# Mutating a nanobody against a Nostoc CVNH domain

The target was a CVNH domain-containing protein from the cyanobacterium Nostoc, and the sequence used may represent just one domain of it. The site lay mostly on β-strands, where exposed phenylalanines sat beside acidic and basic side chains.

Target sequence: MFRNLKNTFKIISVLSPVLLATFFIKPDVALAGRFSETCSFIFGFPADGRYQMRADCVDKAGNRKKTSIDISDYIANYNGNLAWASLGKFHESCEGIEVDDNKLKAKCKDVTGALKDTSINLDEKISNQDGVLAADF

Starting nanobody, 118 residues: QVQLQESGGGLVQAGGSLRLSCAASGSISRIKINGWYRQAPGKEREFVAAINRGGDTNYADSVKGRFTISRDNAKNTVYLQMNSLKPEDTAVYYCAVFLRGADARWYWGQGTQVTVSS

Backbone model:
Amino acid sequence: MFRNLKNTFKIISVLSPVLLATFFIKPDVALAGRFSETCSFIFGFPADGRYQMRADCVDKAGNRKKTSIDISDYIANYNGNLAWASLGKFHESCEGIEVDDNKLKAKCKDVTGALKDTSINLDEKISNQDGVLAADF
Amino acid sequence: QVQLQESGGGLVQAGGSLRLSCAASGSISRIKINGWYRQAPGKEREFVAAINRGGDTNYADSVKGRFTISRDNAKNTVYLQMNSLKPEDTAVYYCAVFLRGADARWYWGQGTQVTVSS
Repeated sequence: MFRNLKNTFKIISVLSPVLLATFFIKPDVALAGRFSETCSFIFGFPADGRYQMRADCVDKAGNRKKTSIDISDYIANYNGNLAWASLGKFHESCEGIEVDDNKLKAKCKDVTGALKDTSINLDEKISNQDGVLAADF
Repeated sequence: QVQLQESGGGLVQAGGSLRLSCAASGSISRIKINGWYRQAPGKEREFVAAINRGGDTNYADSVKGRFTISRDNAKNTVYLQMNSLKPEDTAVYYCAVFLRGADARWYWGQGTQVTVSS
């Protein structure tokens, strides 16, 4: 419920005197992200002009499944900073890339070509969907 | 820095077996992951197998059930046992390690040729 501050859309009129003072537009987004809570042996590597993450993730039956996701499809380098983006291709302008548990770490080029240390929390948008890694876009 | 030396490649008939070895020296205490990759002519290098410090393994779907990665920590050597080989397994096989630390990255060996004839 209180994962990743989603507090931008709260002020709307409501039905009762108490409800008119509060607005509750989303009951729960608990299913987004948080893959690292149920996955192990999490690592990344360059492959086929992409950057892939692999992990062993627990499915709903309790079995461990090997799964992968091309995180370069979902993360870009914006002026030396990693950020979520469609068709991001961050690996093309970053080096020293490491997946360390729930974090992607890298040294990424800014607009001048200088390398900046940067990281992004993969648990923000990567989830374990019944043993399969997926991005929440 | 780390030095990697692959061995054990060669020519084998389909259905056969080979065991690849990768001896590591240098900054071996920093190795977080040992792996094997392969590259067929005209193709990008692809993941084959990996093993972490705890002994957990991961395999590409194309080799699962046929290949086994293992490590002998006393010899600082990683092995790839390749059984039920197919012509599609023909490639240069690279030993690889991921070193942790300030300049974390993958380091690659020179490669060893595996050729599977039909």

Every structure and outcome here was computed, so statements about binding reflect predicted interface quality, with no experiment behind them. Residues are numbered sequentially along each chain, not by an antibody scheme.

In the starting model, the binder covered target Phe41, Phe43 and Phe45 with Ile33 of CDR1, much of CDR2, framework Tyr37 and Phe47, and Trp106 of CDR3. CDR2 also hydrogen-bonded to target Arg54 and Lys66, while binder Lys32 and Phe98 met target Glu98. Each mutant was made from, and compared with, the best design so far, called the template.

## 1. Tyr59Thr/Ala102Arg

Binder Tyr59, in CDR2, hydrogen-bonded through its backbone to target Arg54, and Ala102, in CDR3, grazed target Lys107. With both mutations, the complex was predicted to be more stable, and this mutant became the template.

Thr59 only brushed target Arg54 and Lys66, and Arg102 sat near the like charge of Lys107. These contacts did not explain the gain, and neither mutation could be credited alone.

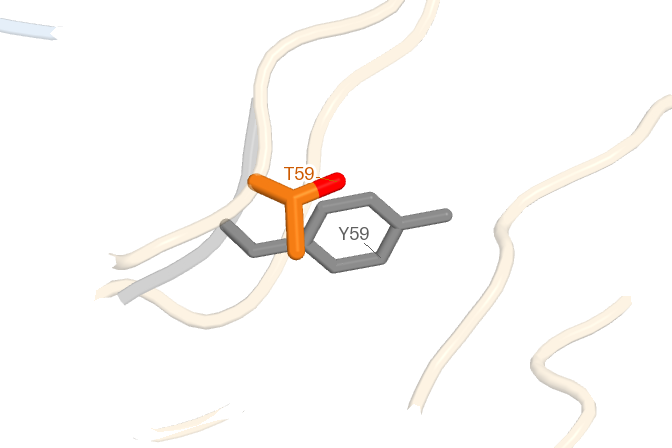
Tyr59Thr, with the old side chain gray and the new one orange; target residues, blue in other close-ups, are too distant to appear. The close-ups each come from a single predicted structure, whose polar contacts are dashed; the text follows the consensus of the predictions, so the two can differ.

## 2. Phe98Leu/Asp103Leu

In CDR3, Phe98 rested against target Glu98, and Asp103 lightly touched target Lys107. After Phe98Leu/Asp103Leu, the binder was predicted to bind far more loosely.

Neither leucine held a steady contact, although binder Ala104 now met Glu98. Losing the ring's packing or an acid near a lysine could each have contributed.

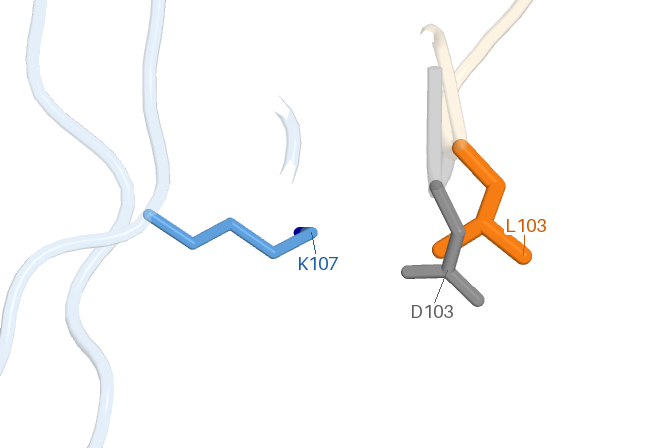
Asp103Leu with target Lys107.

## 3. Asn58Ile

Asn58, in CDR2, packed against target Phe41 and Phe43 and hydrogen-bonded to Arg54. For Asn58Ile, the computed result was a loss relative to the template.

Isoleucine touched Phe43 and Arg54 but gave up Phe41 and the hydrogen bond. Amid other rearrangements, binder Phe47 left target Phe43, and Trp106 lost its bond to the backbone of target Gly44. A branched aliphatic side chain probably suited this junction of rings and arginine poorly.

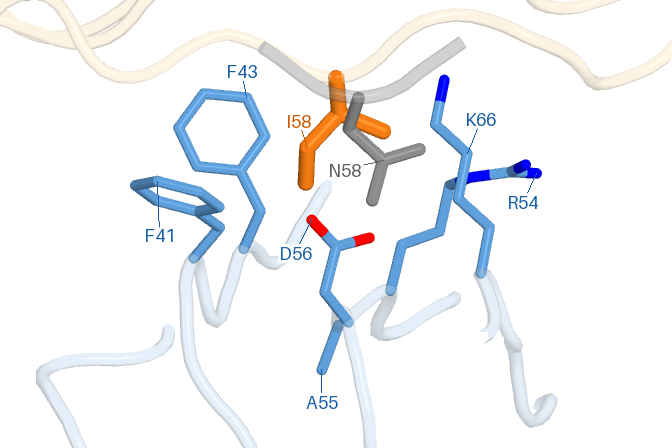
Asn58Ile among target Phe41, Phe43, Arg54 and Lys66.

## 4. Asn52Tyr

Asn52, also in CDR2, lay against target Phe41. Asn52Tyr left the nanobody a far weaker binder in the prediction.

The mutant could not be placed reliably on the target. A tyrosine might seem a natural partner for a phenylalanine, but there may have been too little room for it.

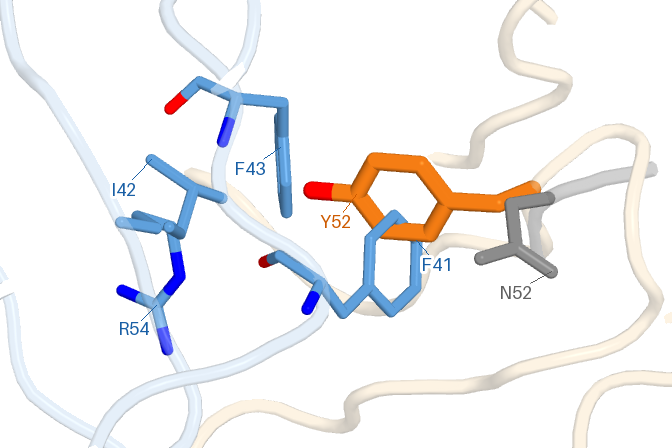
Asn52Tyr superposed on the template's pose, with target Phe41, Ile42, Phe43 and Arg54.

## 5. Ala50Asp/Asn58Tyr

Ala50 of CDR2 sat on target Phe43, while Asn58 touched target Phe41, Phe43 and Arg54. Once the binder acquired both mutations, the modelled complex was far less stable.

No dependable binding geometry emerged. Burying a carboxylate against a phenyl ring is generally costly, but this pair alone could not separate that from the added bulk at position 58.

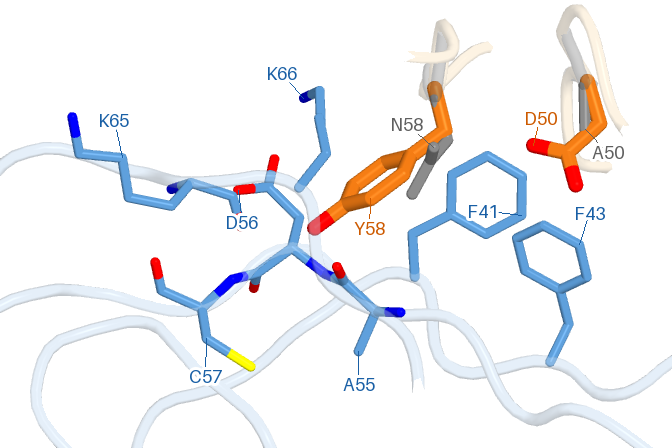
Ala50Asp/Asn58Tyr overlaid on the template's pose, near target Phe41, Phe43, Asp56 and Lys66.

## 6. Lys32Arg

Lys32, in CDR1, formed a salt bridge with target Glu98. After Lys32Arg, the binder was expected to bind about as before, and the template kept its lysine.

Arginine preserved the bridge and added hydrogen bonds to the backbone of target Ile42 and Val99. The shared positive charge apparently mattered more than the extra bonds.

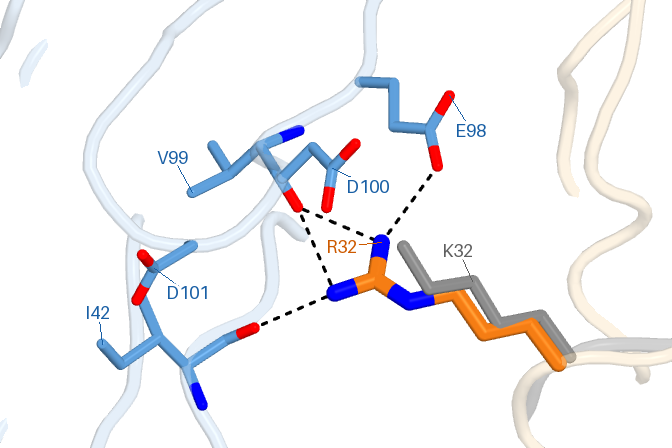
Lys32Arg with target Ile42, Glu98, Val99, Asp100 and Asp101.

## 7. Lys32Thr/Ile33Leu

Binder Lys32 paired with target Glu98, and its neighbor Ile33 leaned on target Phe43. Predicted binding for Lys32Thr/Ile33Leu fell below that of the template.

Thr32 made no lasting contact, while Leu33 reached both Phe41 and Phe43. Binder Arg100 took over the bridge to Glu98, and Trp106 lost its hydrogen bond to target Gly44. The missing lysine was a plausible cause, though not an isolated one.

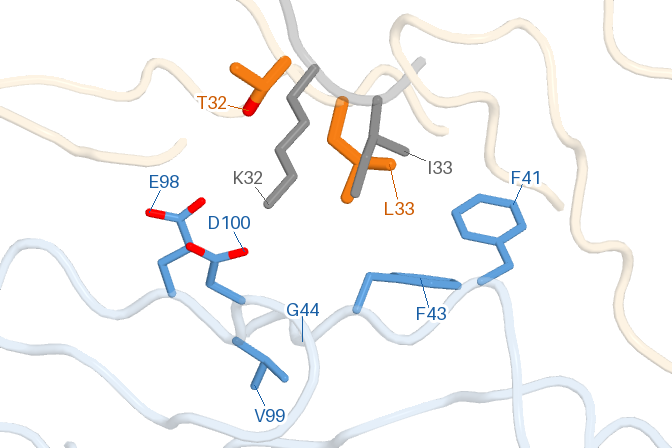
Lys32Thr/Ile33Leu near target Phe41, Phe43, Gly44 and Glu98.

## 8. Asn52Met

Here methionine replaced binder Asn52, which touched target Phe41. The mutation made for a much weaker predicted binder.

The model offered no trustworthy pose. Since a flexible chain fared like the rigid tyrosine, the position probably needed asparagine's small size, its polar amide, or both.

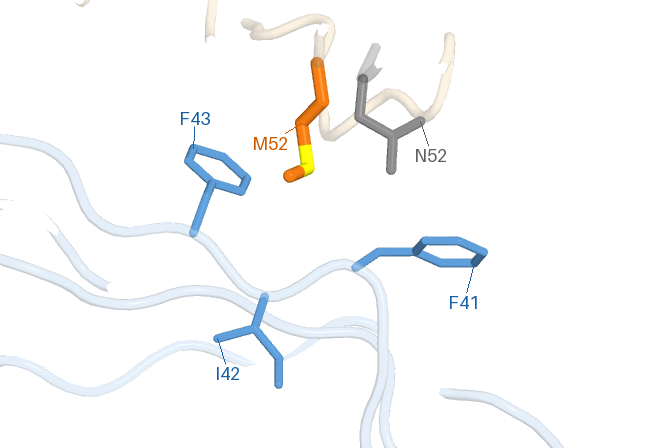
Asn52Met with target Phe41, Ile42 and Phe43.

## 9. Asn58Tyr

Binder Asn58 still lay on target Phe41 and Phe43, hydrogen-bonded to Arg54. With Asn58Tyr alone, the complex was computed to be more stable, and the mutation was carried forward.

The pose shifted, and tyrosine spanned target Phe41, Phe43, Phe45 and Arg54. Its broad ring likely suited both the phenylalanines and the flat guanidinium group. Binder Phe98 moved from target Glu98 to Asp100, joined there by Ala104, and binder Asp56 came near the target's own Asp56. In hindsight, this implicated Ala50Asp in the loss seen in mutant 5.

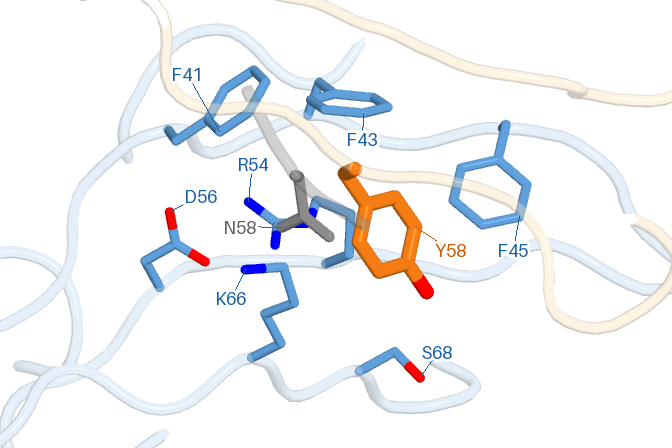
Asn58Tyr among target Phe41, Phe43, Phe45, Arg54 and Lys66.

## 10. Asn52Trp/Tyr58Glu

Binder Asn52 touched target Phe41, and Tyr58 covered the target's phenylalanine patch and Arg54. After Asn52Trp/Tyr58Glu, binding was predicted to be far looser.

The nanobody found no well-defined position. Enlarging residue 52 echoed earlier losses, and stripping the ring from residue 58 may have compounded the problem.

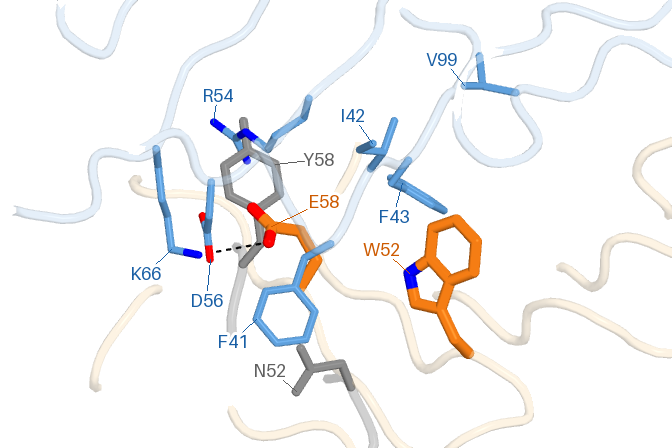
Asn52Trp/Tyr58Glu with target Phe41, Phe43, Arg54 and Lys66.

## 11. Arg105Ile

Arg105, in CDR3, lay along target Glu98. Modelled binding for Arg105Ile showed a large loss against the template.

Isoleucine only skimmed target Gly96 and Glu98. Binder Ala50 also parted from target Phe41, and Trp106 from Phe43. Arginine's reach and positive charge probably helped seat CDR3 on this acidic stretch.

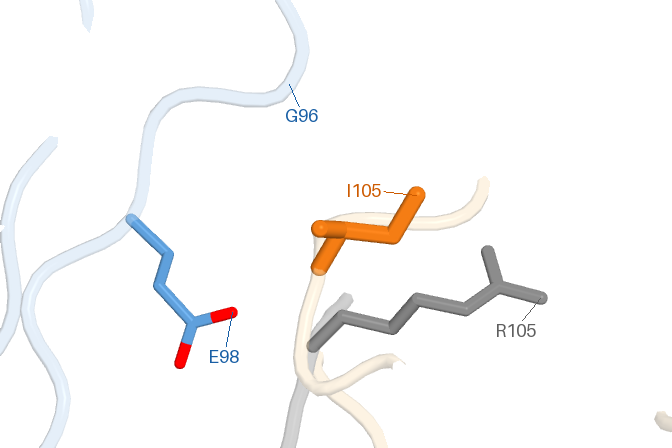
Arg105Ile with target Gly96 and Glu98.

## 12. Gly101Arg/Ala104Phe

In CDR3, Gly101 grazed target Asp100, while Ala104 packed against it and made a backbone hydrogen bond to target Lys105. Gly101Arg/Ala104Phe left a far weaker predicted binder.

Arg101 still hardly reached Asp100. Phe104 touched target Glu98, Asp100 and Lys105, but binder Trp106 lost a backbone hydrogen bond to Glu98. Either a bulky ring among charges or the loss of glycine's flexibility could have disturbed the loop.

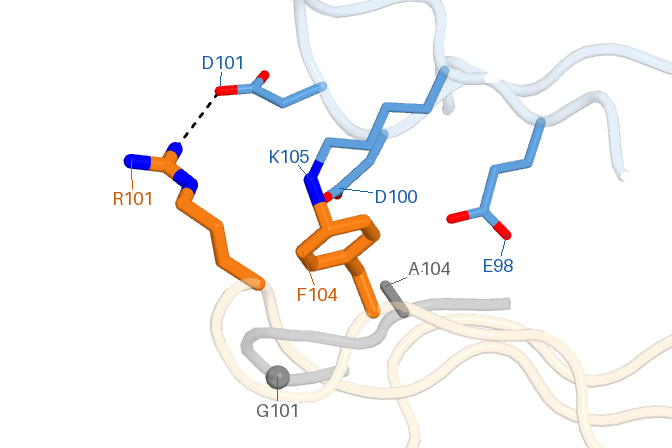
Gly101Arg/Ala104Phe near target Glu98, Asp100, Asp101 and Lys105.

## 13. Asp56Val

Binder Asp56, in CDR2, rested on target Phe41, close to the like charge of target Asp56. With Asp56Val, the predicted complex was far less stable.

Valine touched Phe41 and Phe43, but the pose moved. Despite new contacts from binder Lys32 and Tyr37, Ile33 and Ala50 lost target Phe41, and Phe47 lost Phe43. Relieving an apparent repulsion seemed to cost more in surrounding packing than it returned.

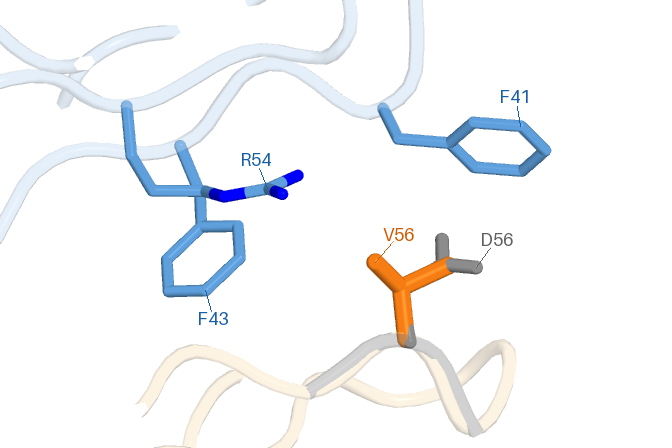
Asp56Val, with the template superposed on the new pose, beside target Phe41, Phe43 and Arg54.

## 14. Lys32Leu/Asp103Glu

In this template, binder Lys32 made only glancing contact with target Asp100, as did Asp103 with target Lys105. After Lys32Leu/Asp103Glu, the binder was expected to hold on far more loosely.

No reliable pose remained, which such faint contacts did not readily explain. Lysine may have offered longer-range attraction to the target's acids, but the glutamate could not be excluded.

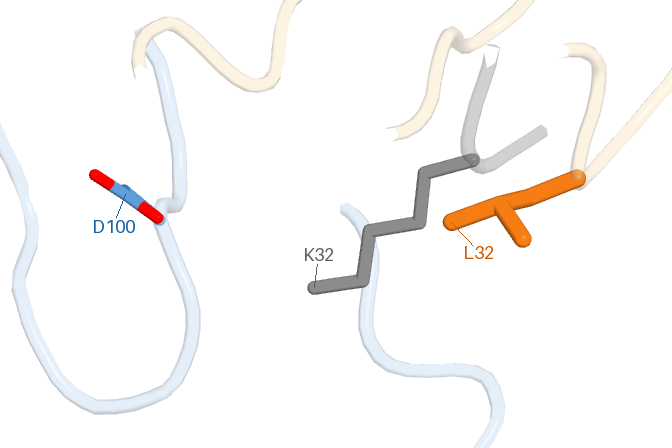
Lys32Leu with target Asp100.

## 15. Ile33Phe

Ile33, in CDR1, by now touched both target Phe41 and Phe43. For Ile33Phe, computed binding showed a gain, and the mutant became the template.

Phenylalanine kept the same partners, and neighboring Lys32 gained a salt bridge to target Asp101. The ring probably fitted the aromatic pair more fully and may have helped position the lysine.

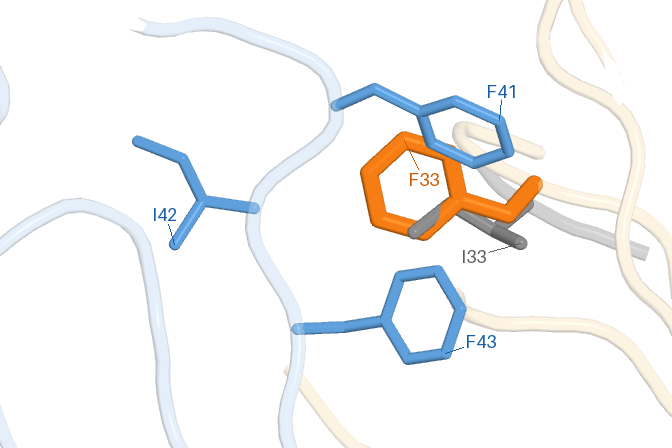
Ile33Phe with target Phe41, Ile42 and Phe43.

## 16. Ala50Met/Asn52Leu

Binder Ala50 sat against target Phe41 and Phe43, with Asn52 also on Phe41. Ala50Met/Asn52Leu left the nanobody a much weaker binder in the model.

Its placement became uncertain. Extra hydrophobic bulk may have crowded the target's rings, although the two mutations could not be disentangled.

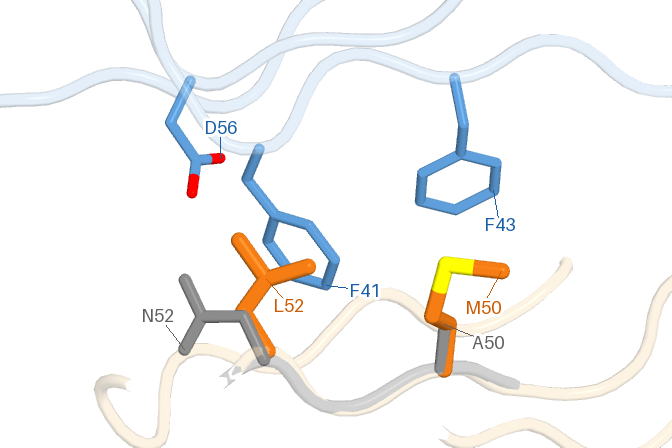
Ala50Met/Asn52Leu laid over the template's pose, with target Phe41, Phe43 and Asp56.

## 17. Tyr58Asp

Binder Tyr58 now contacted target Phe41, Phe45, Arg54 and Lys66. With Tyr58Asp, the complex was predicted to be far less stable.

Aspartate formed a salt bridge with Arg54 but no longer reached Phe45, and the pose shifted. Binder Lys32 traded target Asp101 for Glu98, Ala50 left target Phe41, and framework Glu44 approached the like charge of target Asp48. The new ion pair apparently could not replace the ring's packing.

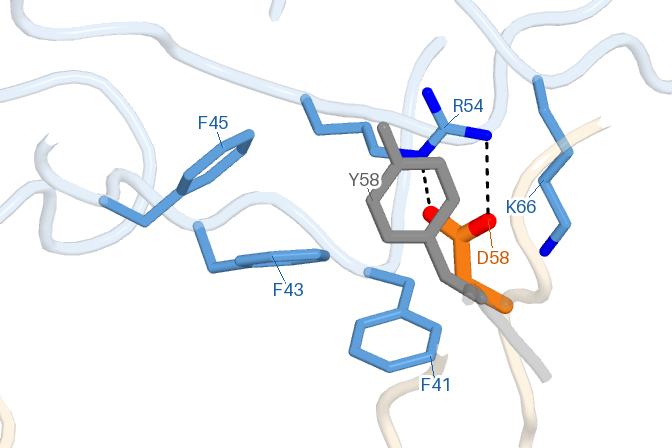
Tyr58Asp among target Phe41, Phe43, Phe45, Arg54 and Lys66.

## 18. Thr57Glu/Tyr58Ile

In CDR2, Thr57 brushed target Phe41 and Lys66, while Tyr58 packed against both, as well as Phe45 and Arg54. After Thr57Glu/Tyr58Ile, modelled binding was far looser.

No convincing pose was found. Isoleucine at 58 had already fared worse than asparagine, so losing the ring was a likely cause, with the glutamate's share unknown.

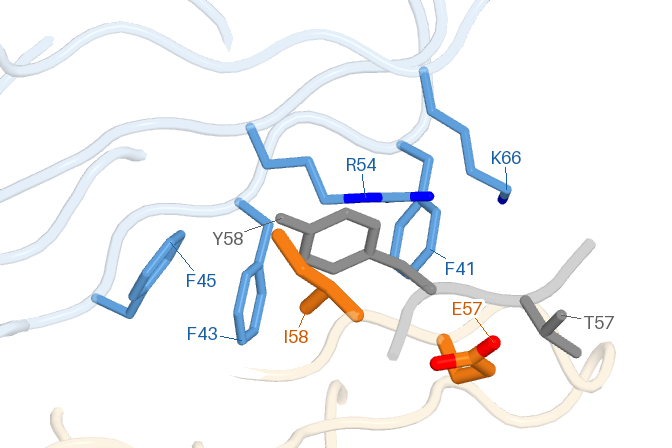
Thr57Glu/Tyr58Ile near target Phe41, Phe45, Arg54 and Lys66.

## What the predictions favored

The best design was mutant 15, which carried Ile33Phe/Asn58Tyr/Tyr59Thr/Ala102Arg. Its interface was modelled with confidence, and it was predicted to bind far better than the starting nanobody.

Its sequence: QVQLQESGGGLVQAGGSLRLSCAASGSISRIKFNGWYRQAPGKEREFVAAINRGGDTYTADSVKGRFTISRDNAKNTVYLQMNSLKPEDTAVYYCAVFLRGRDARWYWGQGTQVTVSS

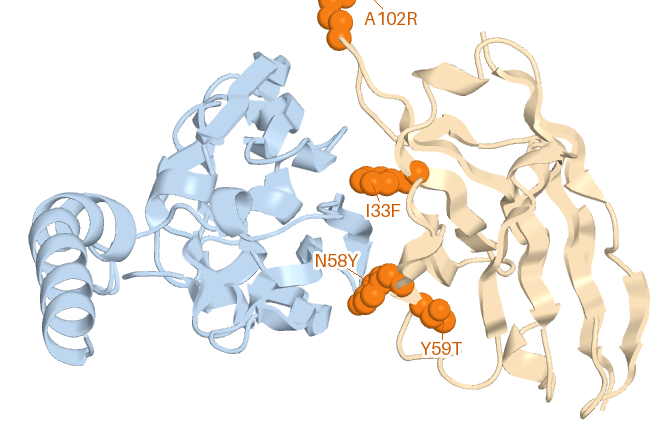
The whole final complex, with the target pale blue, the binder pale orange and side chains that differ from the start as orange spheres.

Above all, the predictions favored aromatic side chains against target Phe41, Phe43 and Phe45. Binder Phe33 and Tyr58 each helped as single mutations, with Tyr58 also reaching target Arg54 and Lys66, while binder Phe47 and Trp106 completed the cover. Between these rings, the models preferred compact residues in CDR2: Ala50, Asn52 and Asp56. That aspartate remained near target Asp56, but in the best design it also formed a salt bridge with target Arg64.

The target's acidic stretch of Glu98, Asp100 and Asp101 appeared to call for long, basic partners. Binder Arg105 lay on Glu98, and Lys32 bridged to both aspartates; arginine had served equally at 32 in an earlier template. Binder Ala104 fitted against Asp100, with its backbone bonded to target Lys105. Thr59 and Arg102 helped as a pair, for no evident reason.

The predictions argued against larger hydrophobic residues at binder position 52, an acid at 50, isoleucine or an acid at 58, valine at 56 and isoleucine at 105. Removing the charge at 32, replacing Phe98 or enlarging Gly101 and Ala104 also looked risky, though these were tested only in pairs. A new salt bridge or hydrophobic contact was not enough to improve predicted binding when the packing around the target's phenylalanines came loose.